# Designing a nanobody against a DUF1858 protein

The target is a DUF1858 domain-containing protein from Rhodobacterales.

Target sequence, possibly a single domain: MRHEIDDPDLPLAELLRRWPGAIAPFLARRMICPGCPIAPFHTVRDACAEYDLDEDSFRAEIRAAAKLS

Starting nanobody, numbered sequentially along the chain: EVQLVESGGGLVQPGGSLTLSCAASGSFDYIYPMAWYRQAPGKKRELVAGITNDGSTIYMDSVKGRFTISRDNAKNSVYLQMNSLRAEDTAVYYCAARVRIRGLYRKYWGQGTLVTVSS

Computed backbone of the complex, before any changes:
């Protein structure tokens, strides 16, 4: 069963609302505006595509950061 | 399942107006963001405007002041009022939504509606 934090269609705004610590990997890369108006319409996959990140590796960072919150 | 049905596209002169509509139907917990995207021939699909169920909106820069997105949550419908249309607005416009079903999100697209702005 897929955990909700790993839902491929989870909007970024919902990710950050539910797991505030998940912002840390975004800030570390100066991925501007995790809380900006576009966040309800984008996913982690969209962010990875925009910044040329490996999705699996980035999601691992997100999960680790979410546990610290 | 969820189905999105667009309507309102057509041929219009520069400076004219159109209203696009999109209605969602099916079985779901709720719809969070609804949005309009467009794709012109040879170009990438791009976000035009979006609206959340609490009314927060976003617009691409080139349509600000000309286009207005609105939403009727009771009807699960989203509308795009397009004013002062220009030739560069010619595209197929797609409705999209992210819908929560049993705790998970799924993205749905409409079939698209063509808007042609030509003198």
């Amino acid at each position: 069963m897929r955990h909700e934090i790993d839902d491929p269609d989870l909007p970024l705004a919902e990710l950050l609302r539910r797991w505030p610590g998940a912002i840390a990997p975004f800030l570390a890369r100066r991925m501007i505006c995790p809380g900006c108006p576009i966040a309800p319409f984008h996913t982690v996959r969209d962010a990875c595509a925009e910044y040329d990140l490996d999705e699996d590796s980035f999601r691992a960072e997100i999960r680790a950061a979410a546990k610290l919150s | 399942e969820v189905q999105l049905v667009e309507s309102g596209g057509g041929l219009v002169q520069p400076g004219g107006s159109l209203t696009l509509s999109c209605a969602a139907s099916g079985s779901f917990d709720y719809i969070y963001p609804m949005a309009w995207y467009r794709q012109a021939p040879g170009k990438k699909r791009e976000l035009v405007a979006g609206i959340t169920n609490d009314g927060s909106t976003i617009y691409m820069d080139s349509v600000k002041g000309r286009f207005t997105i609105s939403r009727d949550n009771a009807k699960n419908s989203v509308y795009l009022q397009m004013n002062s249309l220009r030739a560069e607005d010619t595209a197929v416009y797609y409705c999209a939504a992210r819908v929560r079903i049993r705790g998970l999100y799924r993205k749905y697209w409409g079939q698209g509606t063509l808007v042609t702005v030509s003198s």

Everything we say about structures and binding comes from computed predictions, with no laboratory measurement behind it.

## I58→Y + R98→I

We begin with I58→Y + R98→I, which is predicted to bind more tightly than the starting nanobody. In CDR2, tyrosine lies against target P37, I38 and F41, as isoleucine did. In CDR3, position 98 trades a salt bridge to target D9 and hydrogen bonds to the target backbone for nonpolar contact with target P11. Binder Y37 and L47 also pick up contacts with target F41.

An aromatic ring and a compact aliphatic side chain plausibly suit these hydrophobic loop residues, though we cannot divide the credit. This design becomes the incumbent, the best so far, on which we build.

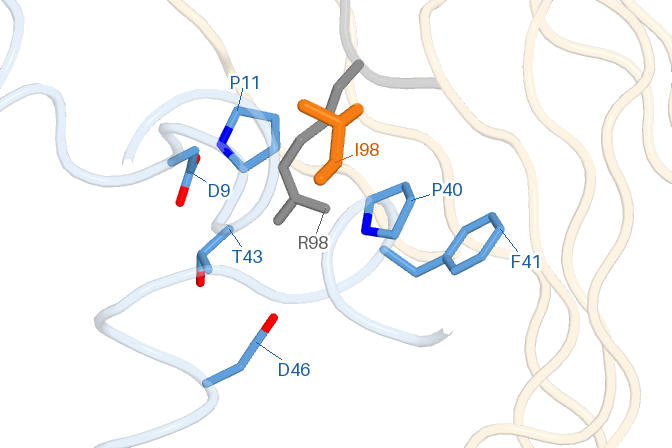
Here is R98→I, with the old side chain in gray, the new one in orange, and target residues including D9, P11 and F41 in blue. The close-ups each come from a single predicted structure, whose polar contacts are dashed; a bond that most other predictions lack is treated as absent in the text.

## P33→N + K107→R

For P33→N + K107→R, the predicted effect is positive. In CDR1, N33 stays against target F41 and donates a hydrogen bond to the backbone of target P40, which proline cannot do. In CDR3, arginine keeps the lysine's contacts: packing and a backbone hydrogen bond with target D9, a hydrogen bond to the backbone of target F41, and a salt bridge with target D46. The new bond is a tempting explanation, but either mutation may contribute. Both join the incumbent.

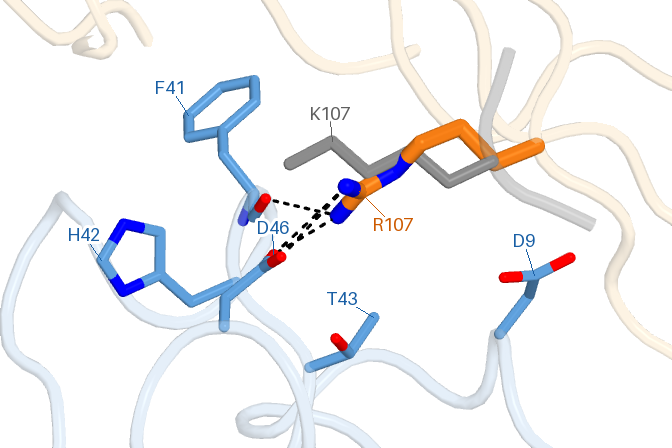
K107→R is shown beside target D9, F41 and D46.

## I51→W + R107→S

Next, I51→W + R107→S is predicted to be strongly deleterious, and we keep the incumbent. No reliable bound arrangement emerges, so we can reason only from the old contacts. Serine cannot replace the arginine's salt bridge to target D46. Binder I51, in CDR2, only grazes target F41, and tryptophan there might crowd the nanobody itself.

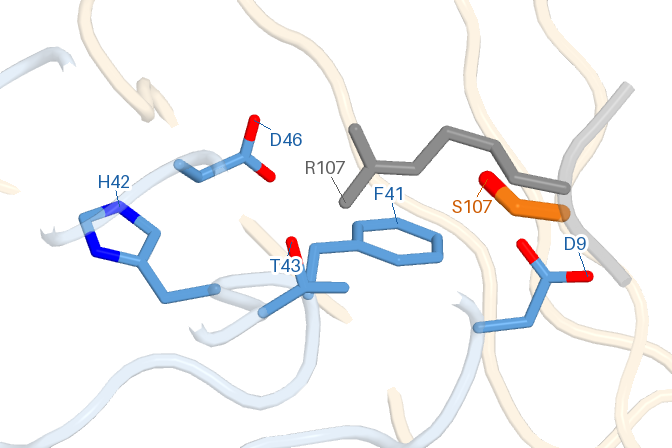
This view shows R107→S with target D9, F41 and D46.

## I98→F + Y105→L

With I98→F + Y105→L, both in CDR3, the nanobody is predicted to bind more weakly. F98 reaches beyond target P11 to P40 and F41. L105 touches target P11 and E14, but gives up the tyrosine's contacts with target D7, D9 and L10. The whole binder shifts, and its Y32 leaves target P11, E14 and P40. Gains elsewhere, including a salt bridge from binder R106 to target D9, apparently do not compensate. The incumbent stays.

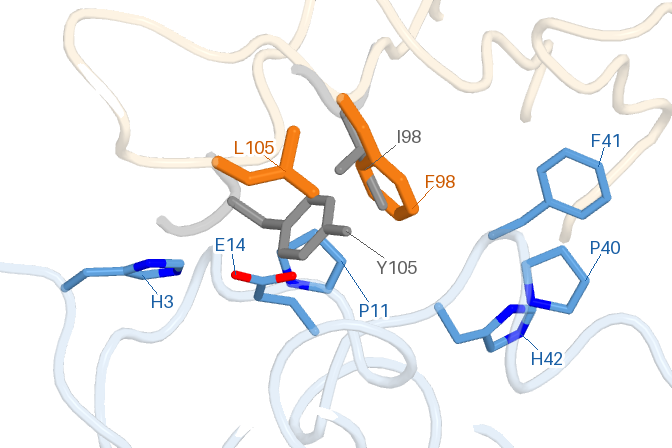
I98→F + Y105→L appears near target P11, E14, P40 and F41, with the old binder superimposed on the new pose.

## T52→F + Y58→M

The CDR2 pair T52→F + Y58→M has a large negative predicted effect, and we keep neither. F52 adds contact with target A13, while M58 exchanges target P37 and I38 for A39 and P40. Around them, binder Y32 and N33 lose their hold on target P40, and binder L47 loses target I38. It seems that new local contacts come at the expense of the neighbours' fit.

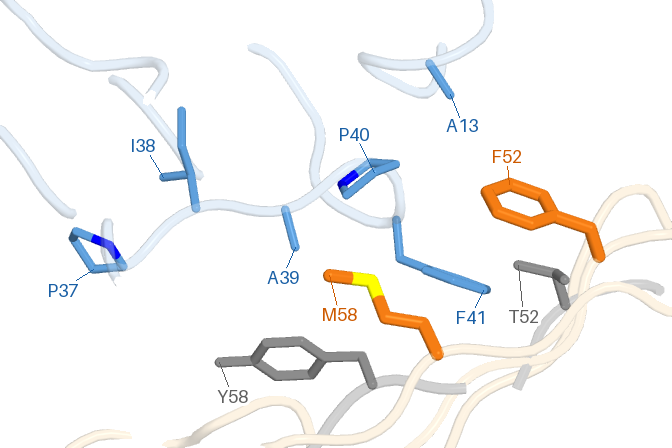
We see T52→F + Y58→M with target A13 and the stretch from P37 to F41.

## T52→P + R107→T

T52→P + R107→T is predicted to bind far more weakly than the incumbent, and its placement on the target is uncertain. Proline could distort the CDR2 backbone where T52 meets target P40 and F41. Threonine at 107 lacks the reach and charge to pair with target D46. Either could account for the loss.

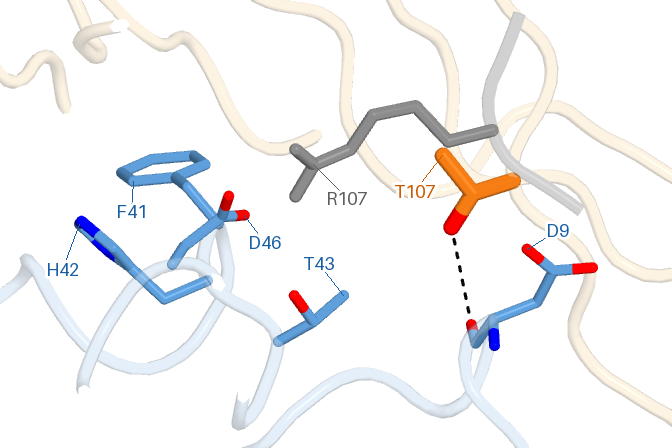
R107→T is drawn with target D9, F41 and D46.

## L104→V + R107→F

The predicted effect of L104→V + R107→F is strongly negative, so the incumbent stands. We have no trustworthy complex to inspect. Valine shortens a CDR3 side chain that rests on target D7, while phenylalanine puts an uncharged ring where arginine meets target D9 and D46. Bulk alone is probably a poor match for that acidic patch.

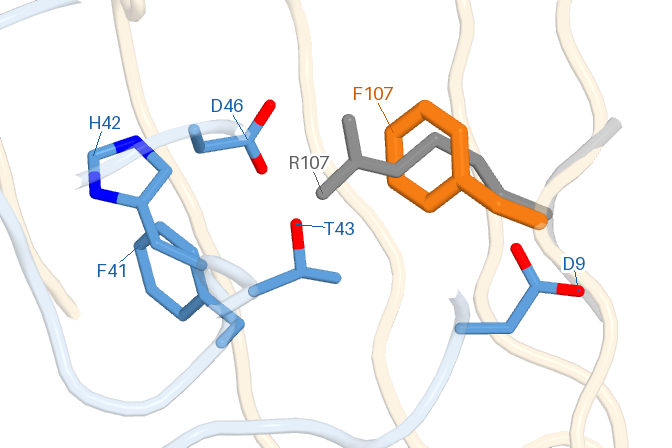
Target D9, F41 and D46 surround R107→F in this close-up.

## Y58→I + R107→D

Y58→I + R107→D is predicted to be highly deleterious and is set aside. The binding geometry is unresolved. Isoleucine merely restores the starting residue at 58, so suspicion falls more on the aspartate, which would bring a negative charge toward target D9 and D46. That repulsion remains an inference.

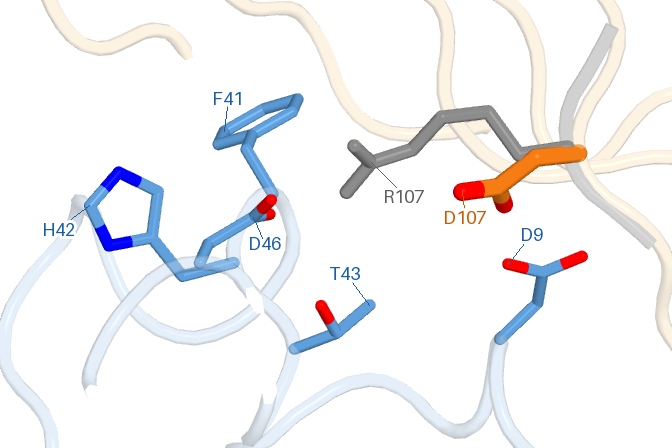
R107→D is shown near target D9 and D46, with the variant overlaid on the earlier design's pose.

## A35→W + I51→M

With A35→W + I51→M, predicted binding is much weaker, and the incumbent is unchanged. Binder A35 in CDR1 and I51 in CDR2 both sit at the edge of contact with target F41. Tryptophan may be too large for the space at 35, but without a dependable structure we cannot confirm that or rule out the methionine.

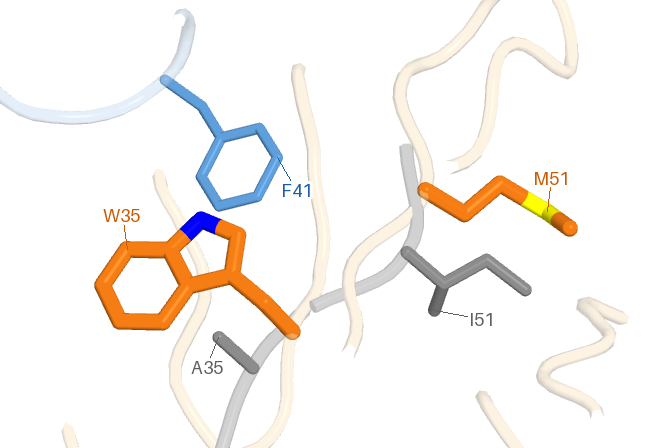
Here A35→W + I51→M is drawn with target F41.

## L104→E + Y105→F

L104→E + Y105→F is predicted to be about neutral, and we retain the incumbent. Phenylalanine preserves the backbone hydrogen bond to target D7 and the packing on D9, L10 and P11, and adds target E14. Glutamate at 104 hardly meets target D7. Elsewhere, binder Y32 gains a hydrogen bond to target E14, while binder R107 loses its bond to target F41. The hydroxyl of Y105 looks dispensable, although opposing effects could be cancelling.

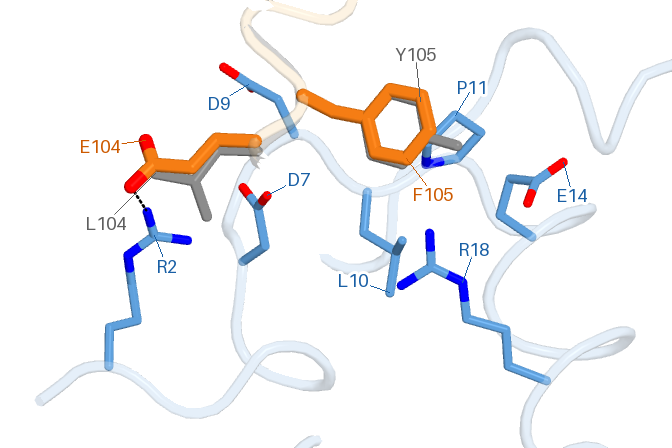
L104→E + Y105→F appears alongside target D7, D9, L10, P11 and E14.

## Y32→V + M34→V

In CDR1, Y32→V + M34→V is predicted to be deleterious and is not kept. Y32 spans target P11, E14 and P40, whereas valine finds no lasting contact. Position 34 only skims target F41 with either residue. Losing the ring is the simplest explanation, though V34 could also alter the nanobody's internal packing.

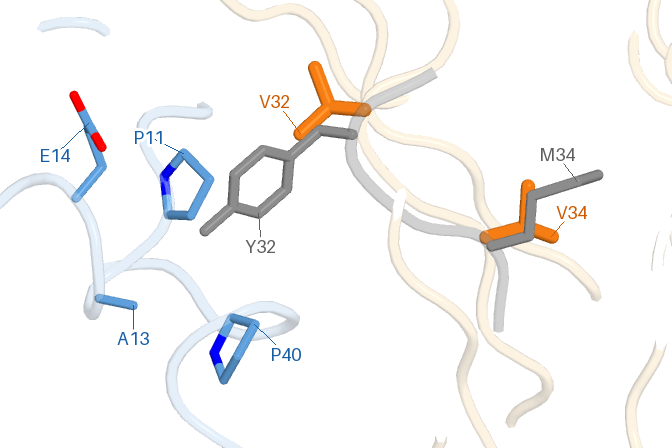
This is Y32→V + M34→V with target P11, A13, E14 and P40.

## G50→N + Y58→L

For G50→N + Y58→L, both in CDR2, the predicted effect is large and negative. N50 makes fuller contact with target F41 than glycine does, but L58 keeps only F41 and lets go of target P37 and I38. Binder Y32 also gains F41 while leaving target E14 and P40, and binder N33 loses its hydrogen bond. Gathering around F41 seems a poor substitute for covering the whole loop. We stay with the incumbent.

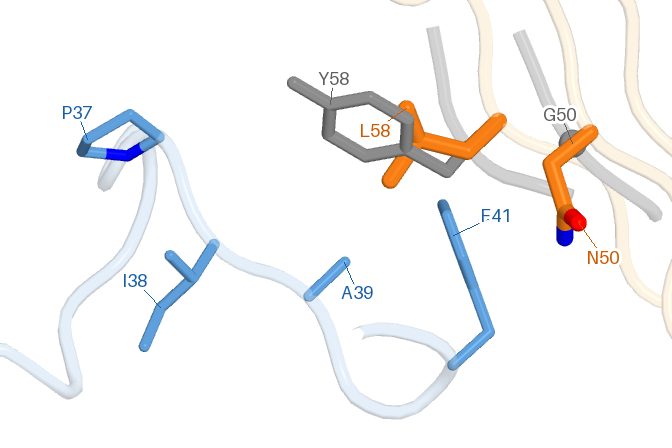
G50→N + Y58→L is pictured with target P37, I38, A39 and F41.

## A35→M + T57→W

A35→M + T57→W is predicted to be beneficial. Methionine settles against target F41, which alanine scarcely reaches. Its flexible chain may fit a space that the rigid tryptophan tried earlier could not. In CDR2, W57 only brushes target P37 and F41, yet we cannot exclude a contribution from it.

There are losses too: binder L47 leaves target F41, R107 loses its hydrogen bond to that residue, and binder R106 loses a salt bridge to target D7. Even so, this design is our new incumbent.

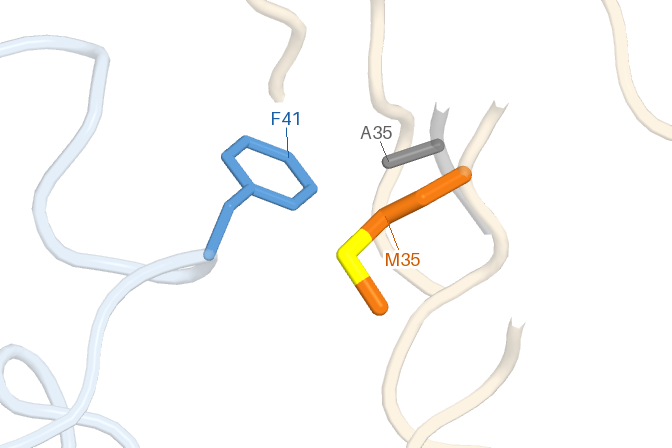
A35→M is shown next to target F41.

## M34→E + T52→F

M34→E + T52→F is predicted to bind far more weakly than that incumbent, with no convincing placement on the target. Position 34 usually faces into a nanobody's core, where a charge would be costly. Phenylalanine replaces the small threonine against target P40 and F41. It has now appeared in two unfavorable pairs, which hints at limited room there.

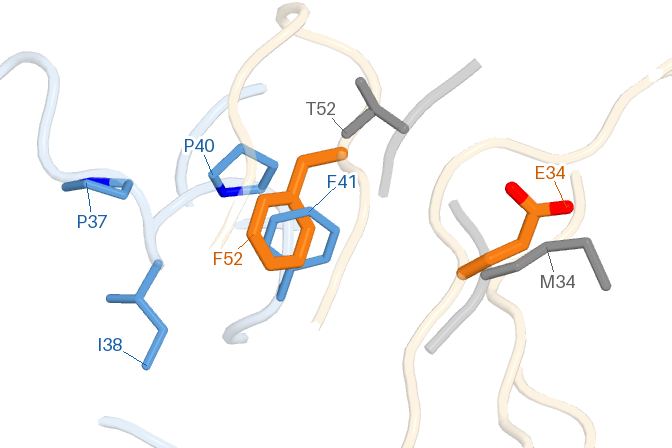
M34→E + T52→F is superimposed on the earlier design's pose, beside target P37, I38, P40 and F41.

## Y58→L + R106→N

The prediction for Y58→L + R106→N is strongly negative, and we discard it. The complex is too uncertain to interpret. In the incumbent, CDR3 residue R106 has only marginal contact with target D9, though its charge might still help. Leucine at 58 lost target P37 and I38 earlier, and it may fall short here as well.

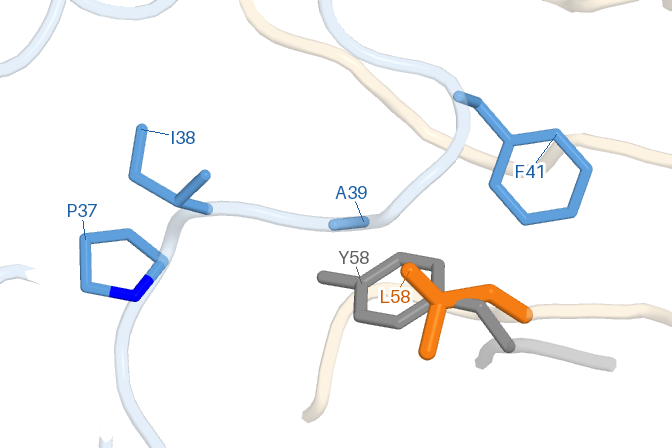
We see Y58→L with target P37, I38, A39 and F41.

## Y58→A + R107→G

Y58→A + R107→G is predicted to be severely deleterious, leaving the incumbent in place. No clear binding mode emerges. The pair removes both the ring that covers target P37, I38 and F41 and the charge that pairs with target D46, so it probably weakens separate parts of the interface at once.

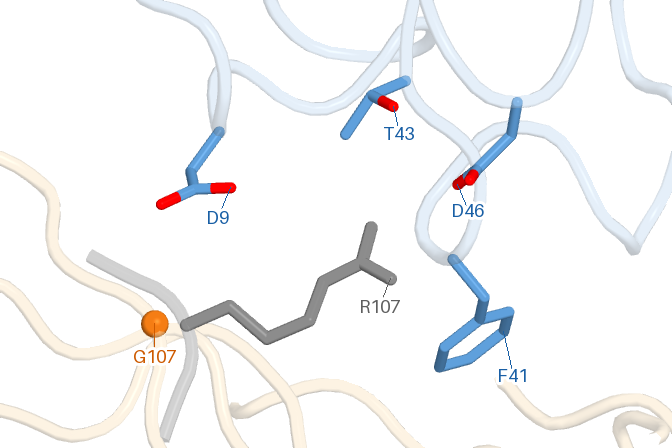
R107→G appears with target D9, F41 and D46, the variant placed on the earlier design's pose.

## M35→A + I98→R

M35→A + I98→R restores two starting residues, and the design is predicted to bind more weakly. Alanine gives up most of the contact with target F41. R98 regains its salt bridge and hydrogen bond to target D9, but binder R107 loses its contacts with target D9 and D46. The arginines may compete for the same acidic patch, although the lost methionine could matter too. We keep the incumbent.

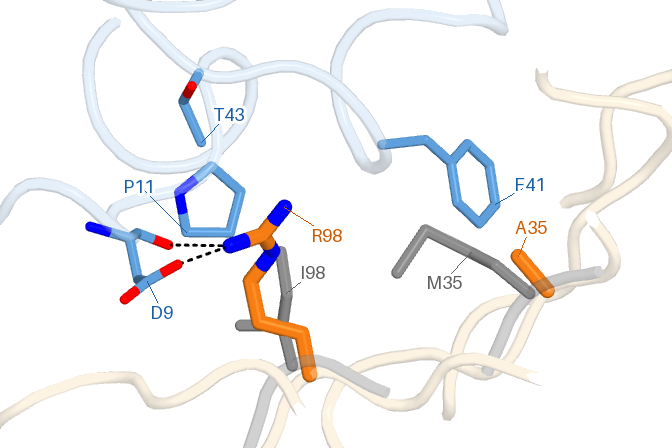
M35→A + I98→R is drawn with target D9, P11, F41 and T43.

## Y105→N + R107→K

Y105→N + R107→K has a strongly negative predicted effect and does not replace the incumbent. There is no reliable structure to read. Lysine served at 107 in an earlier incumbent, so the likelier cause is asparagine at 105, which removes the ring lying across target D9, L10 and P11. This pair alone cannot establish that.

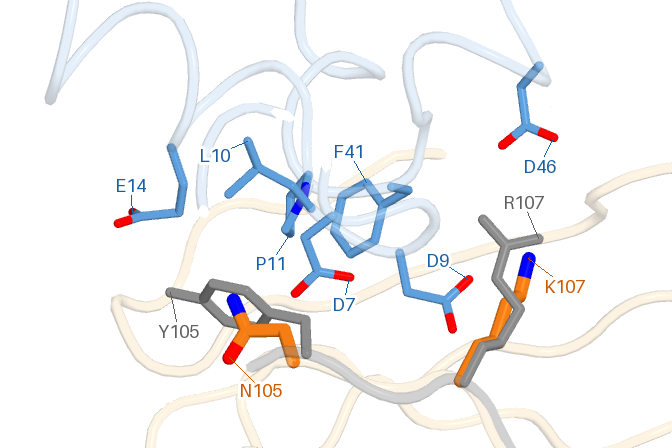
Y105→N + R107→K is overlaid on the earlier design's pose, with target residues including D7, D9, P11 and D46.

## The design carrying P33→N + A35→M + T57→W + I58→Y + R98→I + K107→R

The best design overall is the incumbent established by A35→M + T57→W. It is predicted to bind far more tightly than the starting nanobody, with moderate confidence in the modelled interface.

Its sequence is: EVQLVESGGGLVQPGGSLTLSCAASGSFDYIYNMMWYRQAPGKKRELVAGITNDGSWYYMDSVKGRFTISRDNAKNSVYLQMNSLRAEDTAVYYCAAIVRIRGLYRRYWGQGTLVTVSS

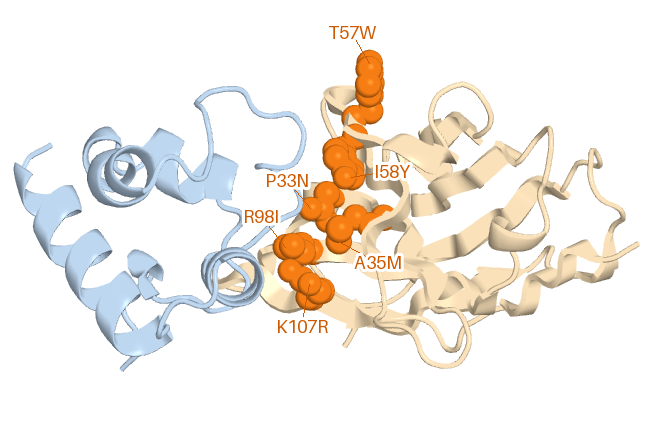
The whole final complex shows the target in pale blue and the binder in pale orange, with side chains that differ from the start as orange spheres.

So what does this target want from a binder? Since every mutation came with a partner, our preferences for single positions are inferences.

On the target loop from P37 to F41, the predictions favor broad, mostly nonpolar coverage. The binder supplies it with an aromatic Y58, a flexible M35, a small T52 and framework L47, while N33 adds a hydrogen bond to the target backbone. Around target P11, they favor rings at binder positions 32 and 105, with tyrosine or phenylalanine acceptable at 105, and a compact hydrophobic residue such as isoleucine at 98.

For target D9 and D46, they favor a long, positively charged side chain at binder position 107. Every design that removes this charge is predicted to bind far more weakly. Binder R100 provides a further salt bridge, to target E4.

The predictions argue against shrinking the rings at binder positions 32, 58 and 105, placing bulky aromatics at 35, 52 or 98, introducing a charge at 34, or adding a potentially competing arginine at 98. They favor judging each new contact by what happens to the contacts around it.